Point mutations in a minibinder against a probable Fe(2+)-trafficking protein

The starting design is a 63-residue minibinder that lays two helices against its target, a probable Fe(2+)-trafficking protein from Myxococcota. No experiment stands behind the structures or binding outcomes given here; all are computed predictions.

Target sequence: MSERLVKCIKLGREAPGMDRPPFKGELGQRLYDNVSKEAWRQWLEHSKMLINEYRLDMTHPAHQKTWFAECEKYFFGEGSEVPKEFKPVGEGGEDQK

Starting binder sequence: SNSEGEERERRRLMFRMVRRIKRLRRVGGDSPETRRRIKDIINMAWILLKQDELDEFMRLIRQ

The two are predicted to dock like this:
């Protein structure tokens, strides 16, 4: 039984991927494709600090949405590994609505 | 870090989740919205709790 490796966007190297998406939906699939088990664990530790700092009640829908938004930002927002000096964006990425 | 504080915070979260689910069942009945909110809380427990805490959580909400 071989381990599935991902190019982990957070660690910057190949590492064992998660066994399954951490949750349903587009974000969950994106995490599954791009984030290692180790980086996910690091996020979970970090997110506990966010819950305390923002005083999130993880039983409330709006606070759950905040947690998921912070998760997306942590992995894909400001920490993206996408080089900016690549060719002009022609893939329709930010047309962008 | 000193993981005693982390364990206490996770356990507080676990008990808060249990209490909210029990309240939702008591007050909300069998509505689709209530089932969705309970499902979302359970999803958060799966994401945030360690296995032993999750096992206890599942036991407590099953009651």
């Amino acid at each position: 039984m071989s381990e599935r490796l991902v190019k982990c966007i957070k660690l910057g190297r190949e590492a064992p991927g998660m066994d399954r998406p951490p949750f349903k939906g587009e974000l969950g699939q994106r995490l599954y494709d791009n984030v290692s088990k180790e980086a996910w664990r690091q996020w979970l530790e970090h997110s506990k600090m966010l819950i305390n700092e923002y005083r999130l009640d993880m039983t409330h829908p709006a606070h759950q949405k905040t947690w998921f938004a912070e998760c997306e930002k942590y992995f894909f927002g400001e920490g993206s590994e996408v080089p900016k000096e690549f060719k002009p964006v022609g893939e329709g990425g930010e047309d962008q609505k | 870090s000193n993981s005693e504080g982390e364990e206490r915070e996770r356990r507080r979260l676990m008990f808060r989740m249990v209490r909210r689910i029990k309240r939702l069942r008591r007050v909300g009945g069998d509505s689709p919205e209530t089932r969705r909110r309970i499902k979302d809380i359970i999803n958060m427990a799966w994401i945030l709790l360690k296995q032993d805490e999750l096992d206890e959580f599942m036991r407590l909400i099953r009651q």

Binder helix 2 presents a nonpolar face, with I41 against target T59 and with M44, I47 and L48 covering a patch formed by target F23, M58, Q64, W67 and F68. On binder helix 1, M17 and R20 meet the target loop around T59, while E6 and R10 lie near target K48. Each mutant is made from the best design so far, called the template, and is compared with it.

The first mutation is D to L at position 40, on binder helix 2, where the aspartate grazes target Q64. Its predicted effect is to reduce binding. The leucine makes the same marginal contact, so the contacts do not explain the loss.

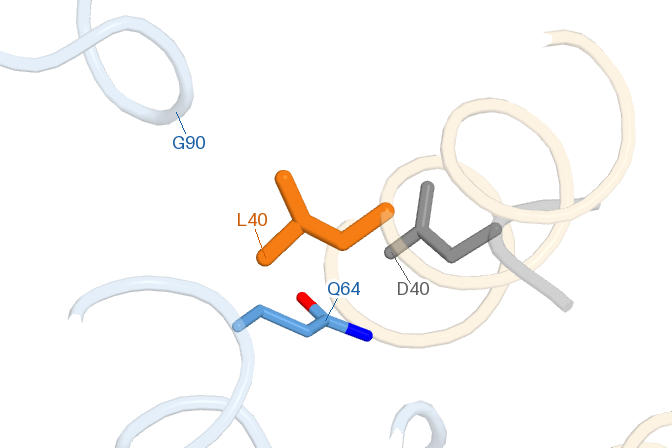
D to L at position 40 near target Q64 and G90, with the old side chain in gray, the new one in orange and target residues in blue. In every panel, a dashed line is a polar contact in that particular model; only those that persist from model to model count as bonds in the text.

One turn along the same helix, N to F at position 43 replaces an asparagine that just reaches target F23 and F68. In the prediction, this mutant appears to bind far less strongly than the template. It cannot be placed reliably on the target, so its contacts are unknown. A rigid phenyl ring may be too bulky for the edge of the aromatic patch.

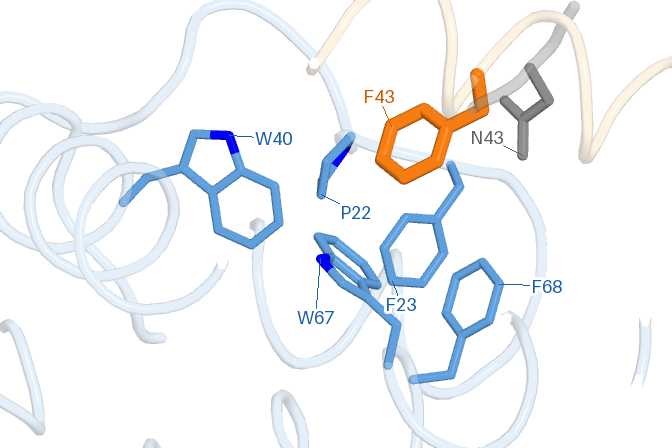
N to F at position 43, with target P22, F23, W40, W67 and F68.

R to K at position 20 alters a helix 1 residue that forms a salt bridge with target D57, hydrogen-bonds to target T59 and H60, and rests against T59. By the model's reckoning, the mutant is a stronger binder than the template, and it becomes the new template. The lysine retains only the packing against T59. A gain despite lost polar contacts is not explained by the interface, although holding the larger arginine in place may carry a cost that offsets its bonds.

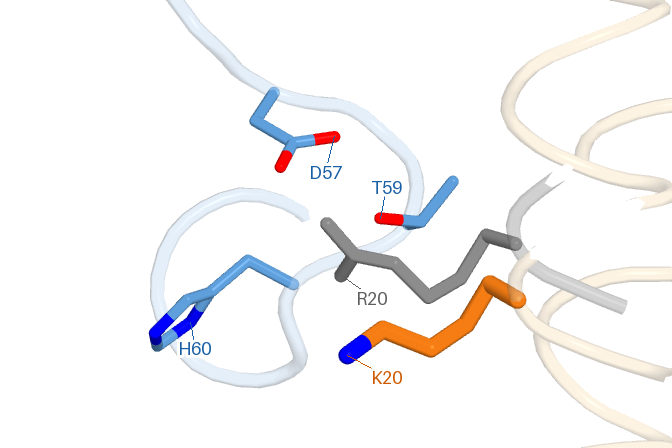
R to K at position 20, beside target D57, T59 and H60.

K to R at position 39 changes a helix 2 lysine that sits close to another positive charge, target K24. Set side by side, mutant and template are predicted to bind about equally, and the lysine stays. The arginine has no persistent contact with the target, which suggests that the nearby like charge costs little.

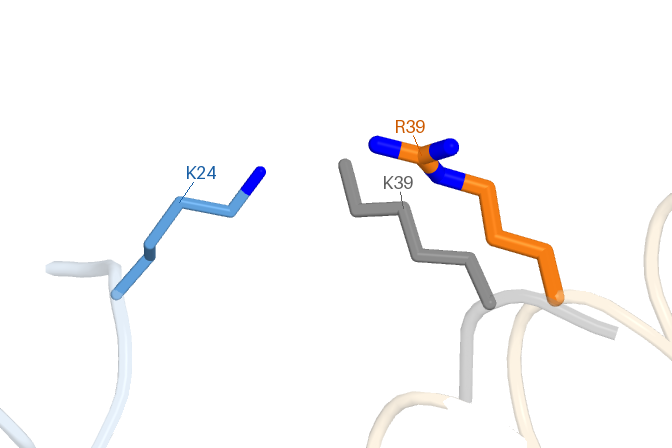
K to R at position 39, with target K24.

E to D at position 6 shortens an acidic side chain early in helix 1, where the glutamate pairs with target K48 but also lies near the negative target E45. The model suggests that this leaves affinity higher than before, and D6 joins K20 in the template. The aspartate keeps both the salt bridge and the like-charged neighbor. With one fewer rotatable bond, it may give up less freedom on pairing with K48, though the contacts alone do not distinguish the two acids.

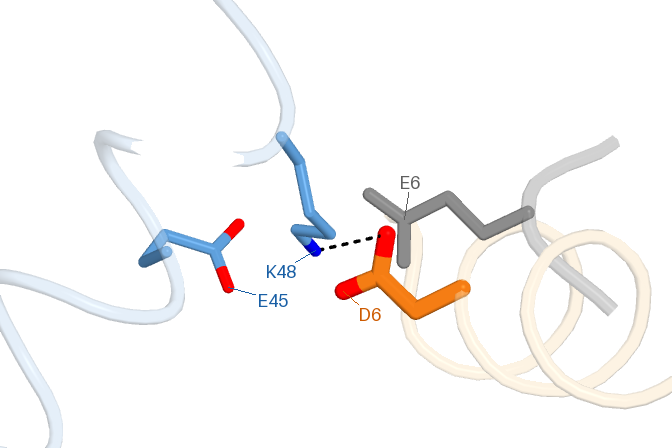
E to D at position 6, next to target E45 and K48.

L to K at position 13 puts a charge on helix 1 where the template's leucine lies against target M58. Predicted affinity is severely compromised. The binder adopts a different pose, in which the lysine finds no stable partner on the target. Leucine suits a nonpolar methionine surface, and the cost of partly burying a charge there probably disfavors the original arrangement.

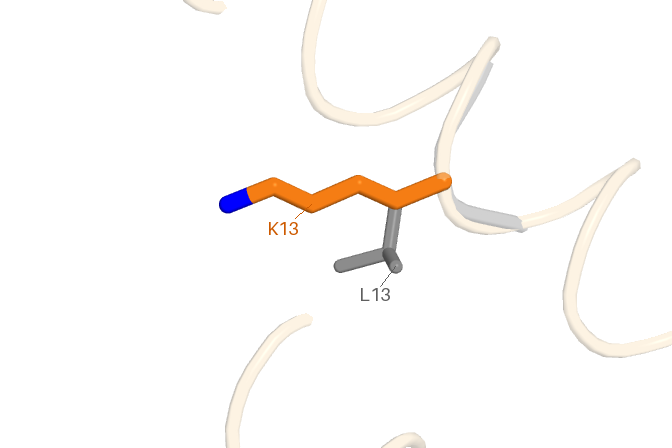
L to K at position 13, with the template overlaid on the mutant's pose and no target residue near enough to draw.

R to D at position 37 reverses the charge of a helix 2 residue that leans on target P61. In essence, the mutation leaves computed binding as it was, and it is not retained. The shorter aspartate only brushes P61, while binder R16 gains a salt bridge with target D57. The two changes may cancel, or neither may matter much.

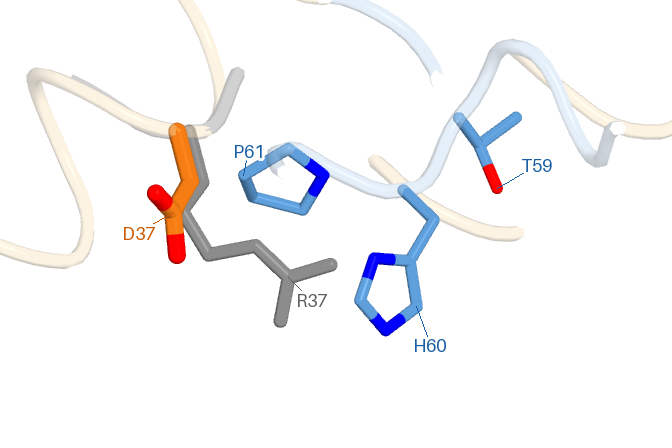
R to D at position 37, with target T59, H60 and P61.

I to Y at position 47 enlarges a helix 2 side chain nestled among target F23, W67 and F68. The modelled mutant seems to bind much less strongly than the template. The tyrosine touches the same aromatic residues and reaches target P22, and binder L48 picks up target I51. The added contacts evidently do not mean a better fit. A plausible reading is that the site suits a compact aliphatic group, and that tyrosine crowds it or brings a hydroxyl into nonpolar surroundings.

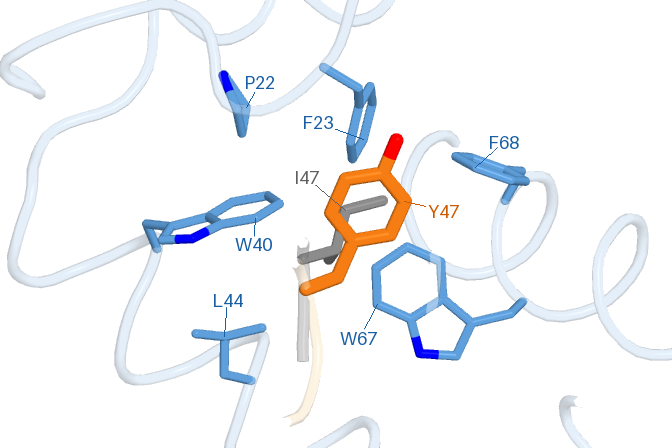
I to Y at position 47, among target P22, F23, W40, L44, W67 and F68.

M to E at position 17 introduces an acid on helix 1, where the methionine lightly contacts target M58 and T59 in the current template. The model rates this mutant a far weaker binder than the template. No dependable bound arrangement emerges. The methionine may matter more than its light contacts imply, perhaps by filling a sheltered space between the binder helices and the target loop where a polar group is poorly tolerated.

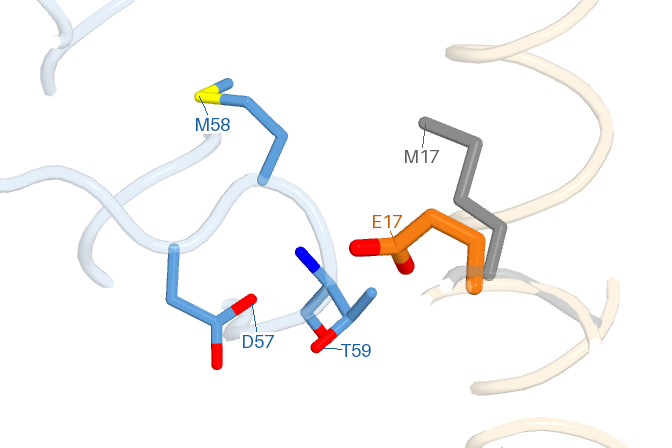
M to E at position 17, with the mutant overlaid on the template's pose near target D57, M58 and T59.

The adjacent mutation, R to M at position 16, removes the charge from a side chain that skims target D57 and T59. Compared with the template, the mutant is expected to bind about the same, so it is not carried forward. The methionine touches the same residues just as lightly, suggesting that the arginine's charge contributes little here.

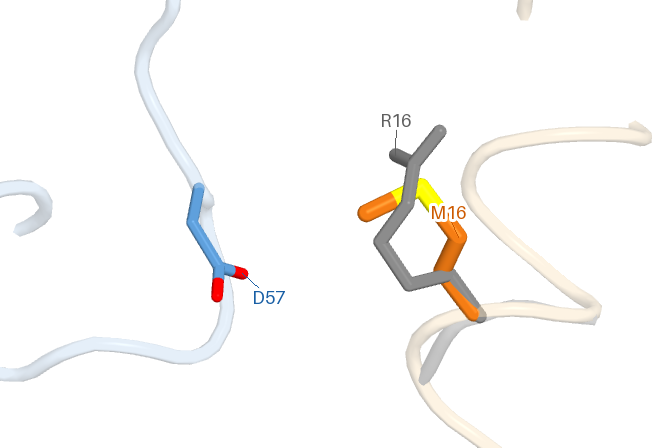
R to M at position 16 near target D57, with the template overlaid on the mutant's pose.

D to Y at position 6 replaces the aspartate that pairs with target K48 and sits near target E45. The calculation puts affinity lower than before. The tyrosine lies against K48, and both the salt bridge and the like-charge pairing are gone. The attraction to K48 therefore seems to be worth more than the new packing and any relief from E45 combined.

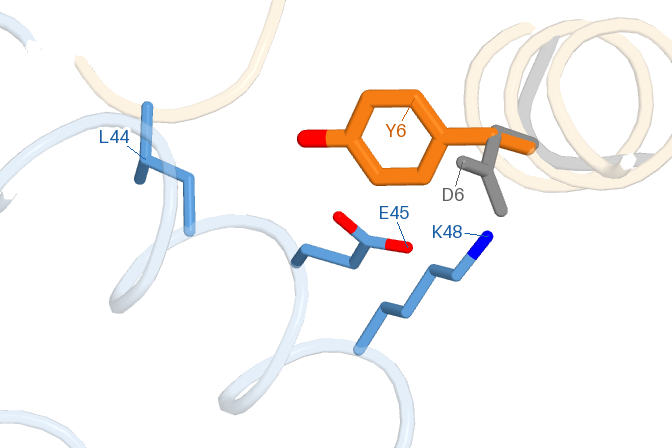
D to Y at position 6 near target L44, E45 and K48, with the template overlaid on the mutant's pose.

K to Q at position 20 substitutes a neutral amide for the lysine resting on target T59. Affinity is predicted to be compromised. The glutamine still rests on T59, so the contacts do not account for the difference. A positive charge may help through longer-range attraction to target D57, but charge cannot be the whole explanation, since arginine also fares worse than lysine.

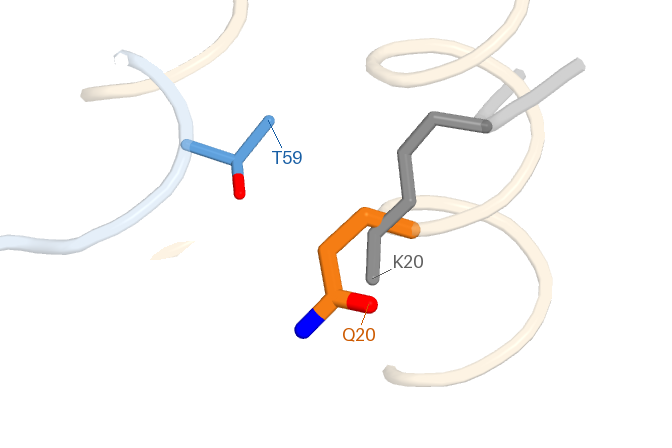
K to Q at position 20, beside target T59.

R to H at position 16 places an imidazole ring where the arginine makes only glancing contact with target D57 and T59. What this does, in the model, is boost binding, and H16 enters the template alongside D6 and K20. The histidine both lies against D57 and hydrogen-bonds to it. Its short, fairly rigid side chain probably presents a donor to the aspartate more consistently than the long, mobile arginine, while a methionine side chain has no donor to offer.

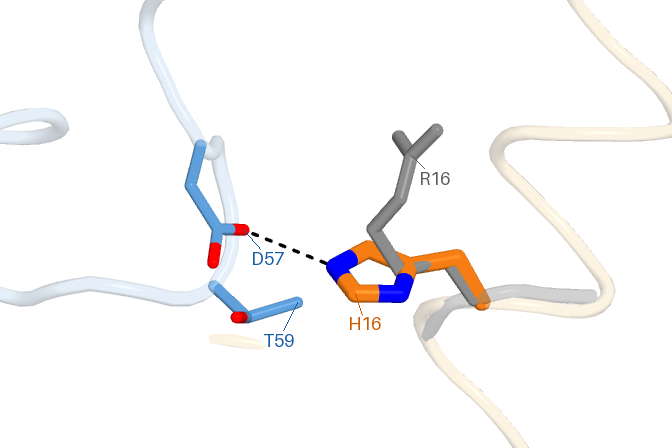
R to H at position 16, with target D57 and T59.

N to Q at position 43 lengthens by one methylene the helix 2 amide at the fringe of target F23 and F68. The mutant appears, by computation, to bind about as strongly as the template, which keeps its asparagine. The glutamine settles against F23 without evident benefit. Taken with the phenylalanine result, this suggests that the position accepts a modest polar side chain more readily than a large ring.

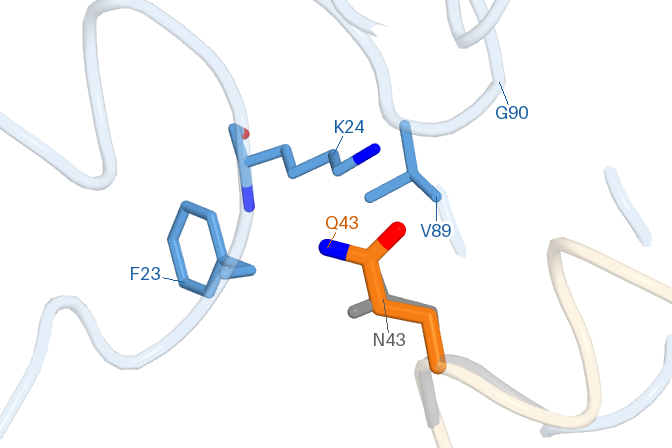
N to Q at position 43 near target F23, K24, V89 and G90, with the template overlaid on the mutant's pose.

H to S at position 16 exchanges the ring that contacts and hydrogen-bonds to target D57 for a small hydroxyl side chain. By the model's estimate, the mutant is a weaker binder than the template. The serine loses D57 and only grazes target T59. Although it can donate a hydrogen bond, it is probably too short to reach the aspartate.

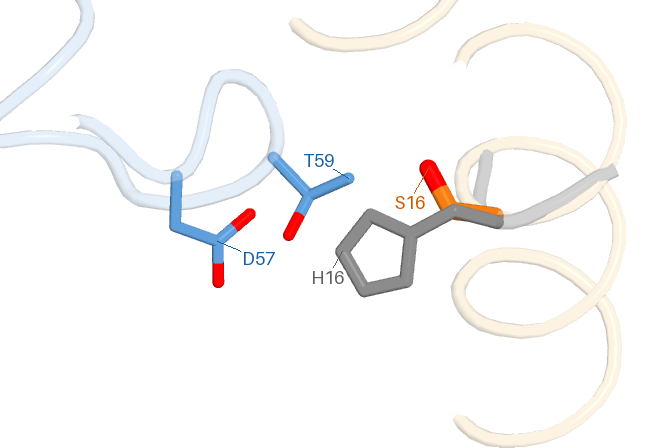
H to S at position 16, with target D57 and T59.

H to F at position 16 replaces the same histidine, the partner of target D57, with a nonpolar ring. Of mutant and template, the mutant is predicted to bind more weakly. The phenylalanine sits against both D57 and T59 of the target but makes no hydrogen bond. Across the residues tried here, histidine's advantage most likely comes from combining close packing with a donor at a suitable distance.

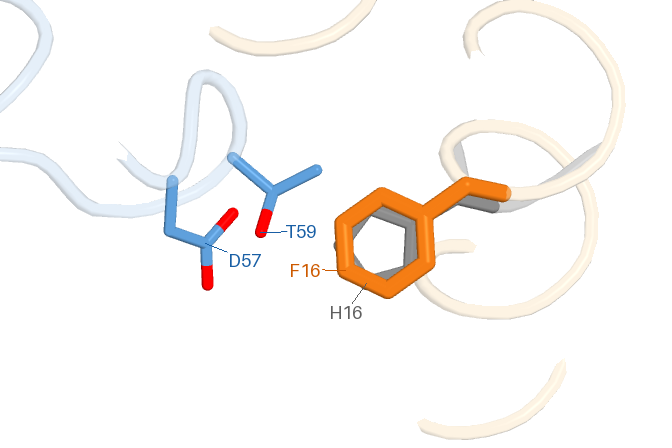
H to F at position 16, beside target D57 and T59.

M to N at position 17 puts a short, neutral amide in place of the methionine, which in this template lies against target T59. The model indicates that affinity ends up far lower than before. As with glutamate, the binder has no trustworthy placement on the target. Because asparagine is uncharged, the shared cause is more likely the loss of a long nonpolar side chain than charge repulsion alone.

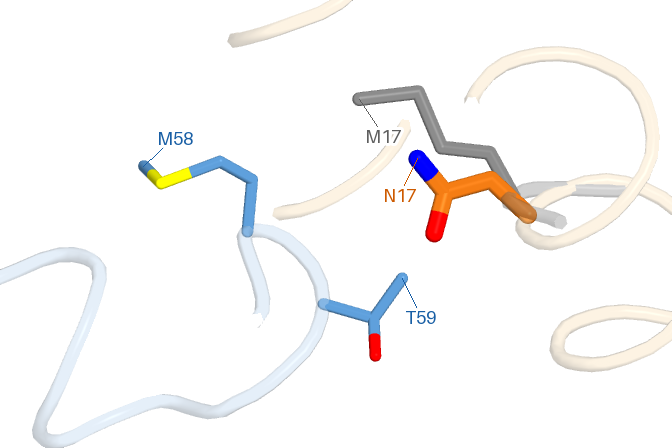
M to N at position 17, with the mutant overlaid on the template's pose near target M58 and T59.

D to N at position 40 neutralizes the helix 2 aspartate that brushes target Q64, while preserving its shape. Predicted affinity is essentially unaltered, and the template keeps D40. The asparagine makes the same faint contact. Given the loss with leucine, polarity seems to matter more than charge at this position.

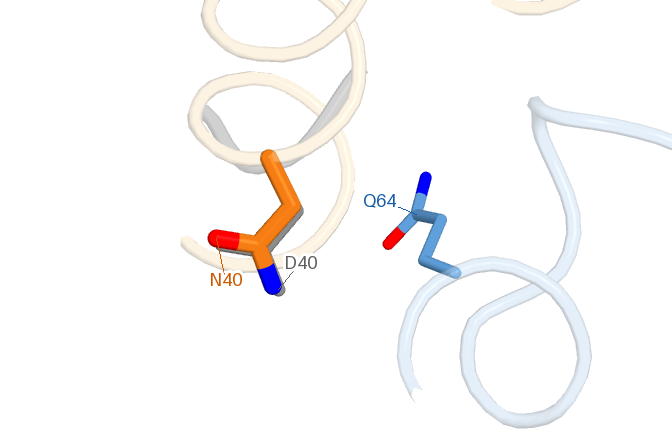
D to N at position 40, with target Q64.

G to A at position 5 adds a methyl group near the start of helix 1, where the glycine has no lasting contact with the target. The mutation leaves modelled binding much as it was and is not adopted. The alanine likewise finds no regular partner. Alanine generally favors a helix more than glycine does, but any such benefit does not appear to reach the interface.

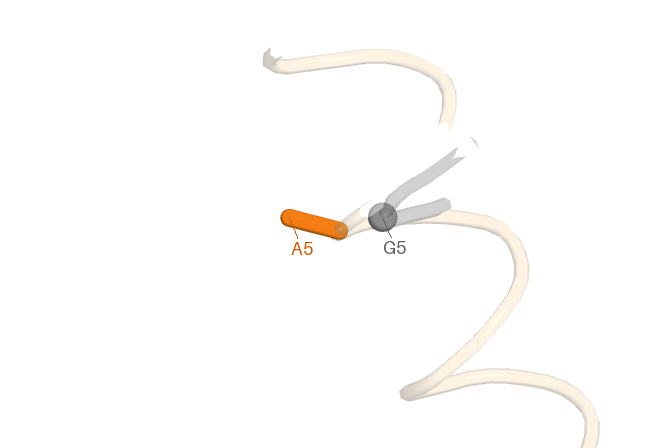
G to A at position 5, with no target residue near enough to draw.

The best design overall carries three mutations, all on helix 1: E to D at position 6, R to H at position 16 and R to K at position 20. It is predicted to bind far more strongly than the starting design, and its interface is modelled with confidence.

Final binder sequence: SNSEGDERERRRLMFHMVRKIKRLRRVGGDSPETRRRIKDIINMAWILLKQDELDEFMRLIRQ

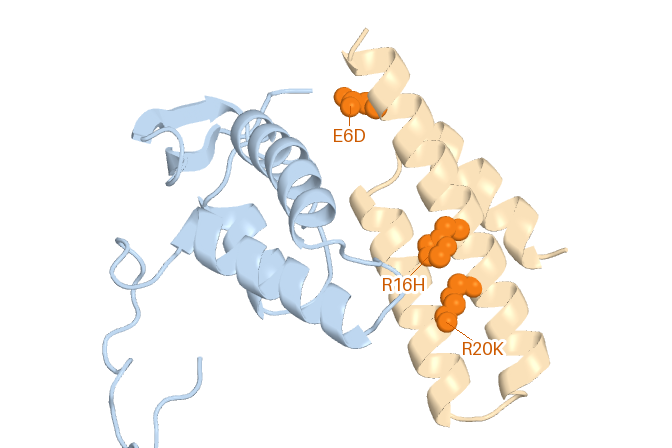
The whole final complex, with the target in pale blue, the binder in pale orange and the side chains that differ from the start as orange spheres.

For this target, the predictions favor a binder with a nonpolar core and a few well-sized polar groups around it. Binder M44, I47 and L48 cover the patch around target F23, M58, W67 and F68, while binder M17 and I41 meet target T59. Position 47 favors compact isoleucine over tyrosine, position 17 favors long, nonpolar methionine, and position 13 favors leucine over lysine near target M58. Positions 41, 44 and 48 are untested, so their importance rests on the modelled contacts alone. Around this core, the preferred residues are a short acid at position 6 to pair with target K48, a histidine at position 16 to hydrogen-bond to target D57, and a lysine at position 20 against target T59.

The predictions most strongly disfavor a charged or polar residue at position 17, a lysine at position 13, and large aromatic rings at positions 43 and 47, even where a ring adds contacts. Smaller predicted losses follow from giving up the salt bridge at position 6, the hydrogen bond at position 16, the lysine at position 20 or the polar side chain at position 40. The mutations tried at peripheral positions 5, 37 and 39 make little difference to expected binding.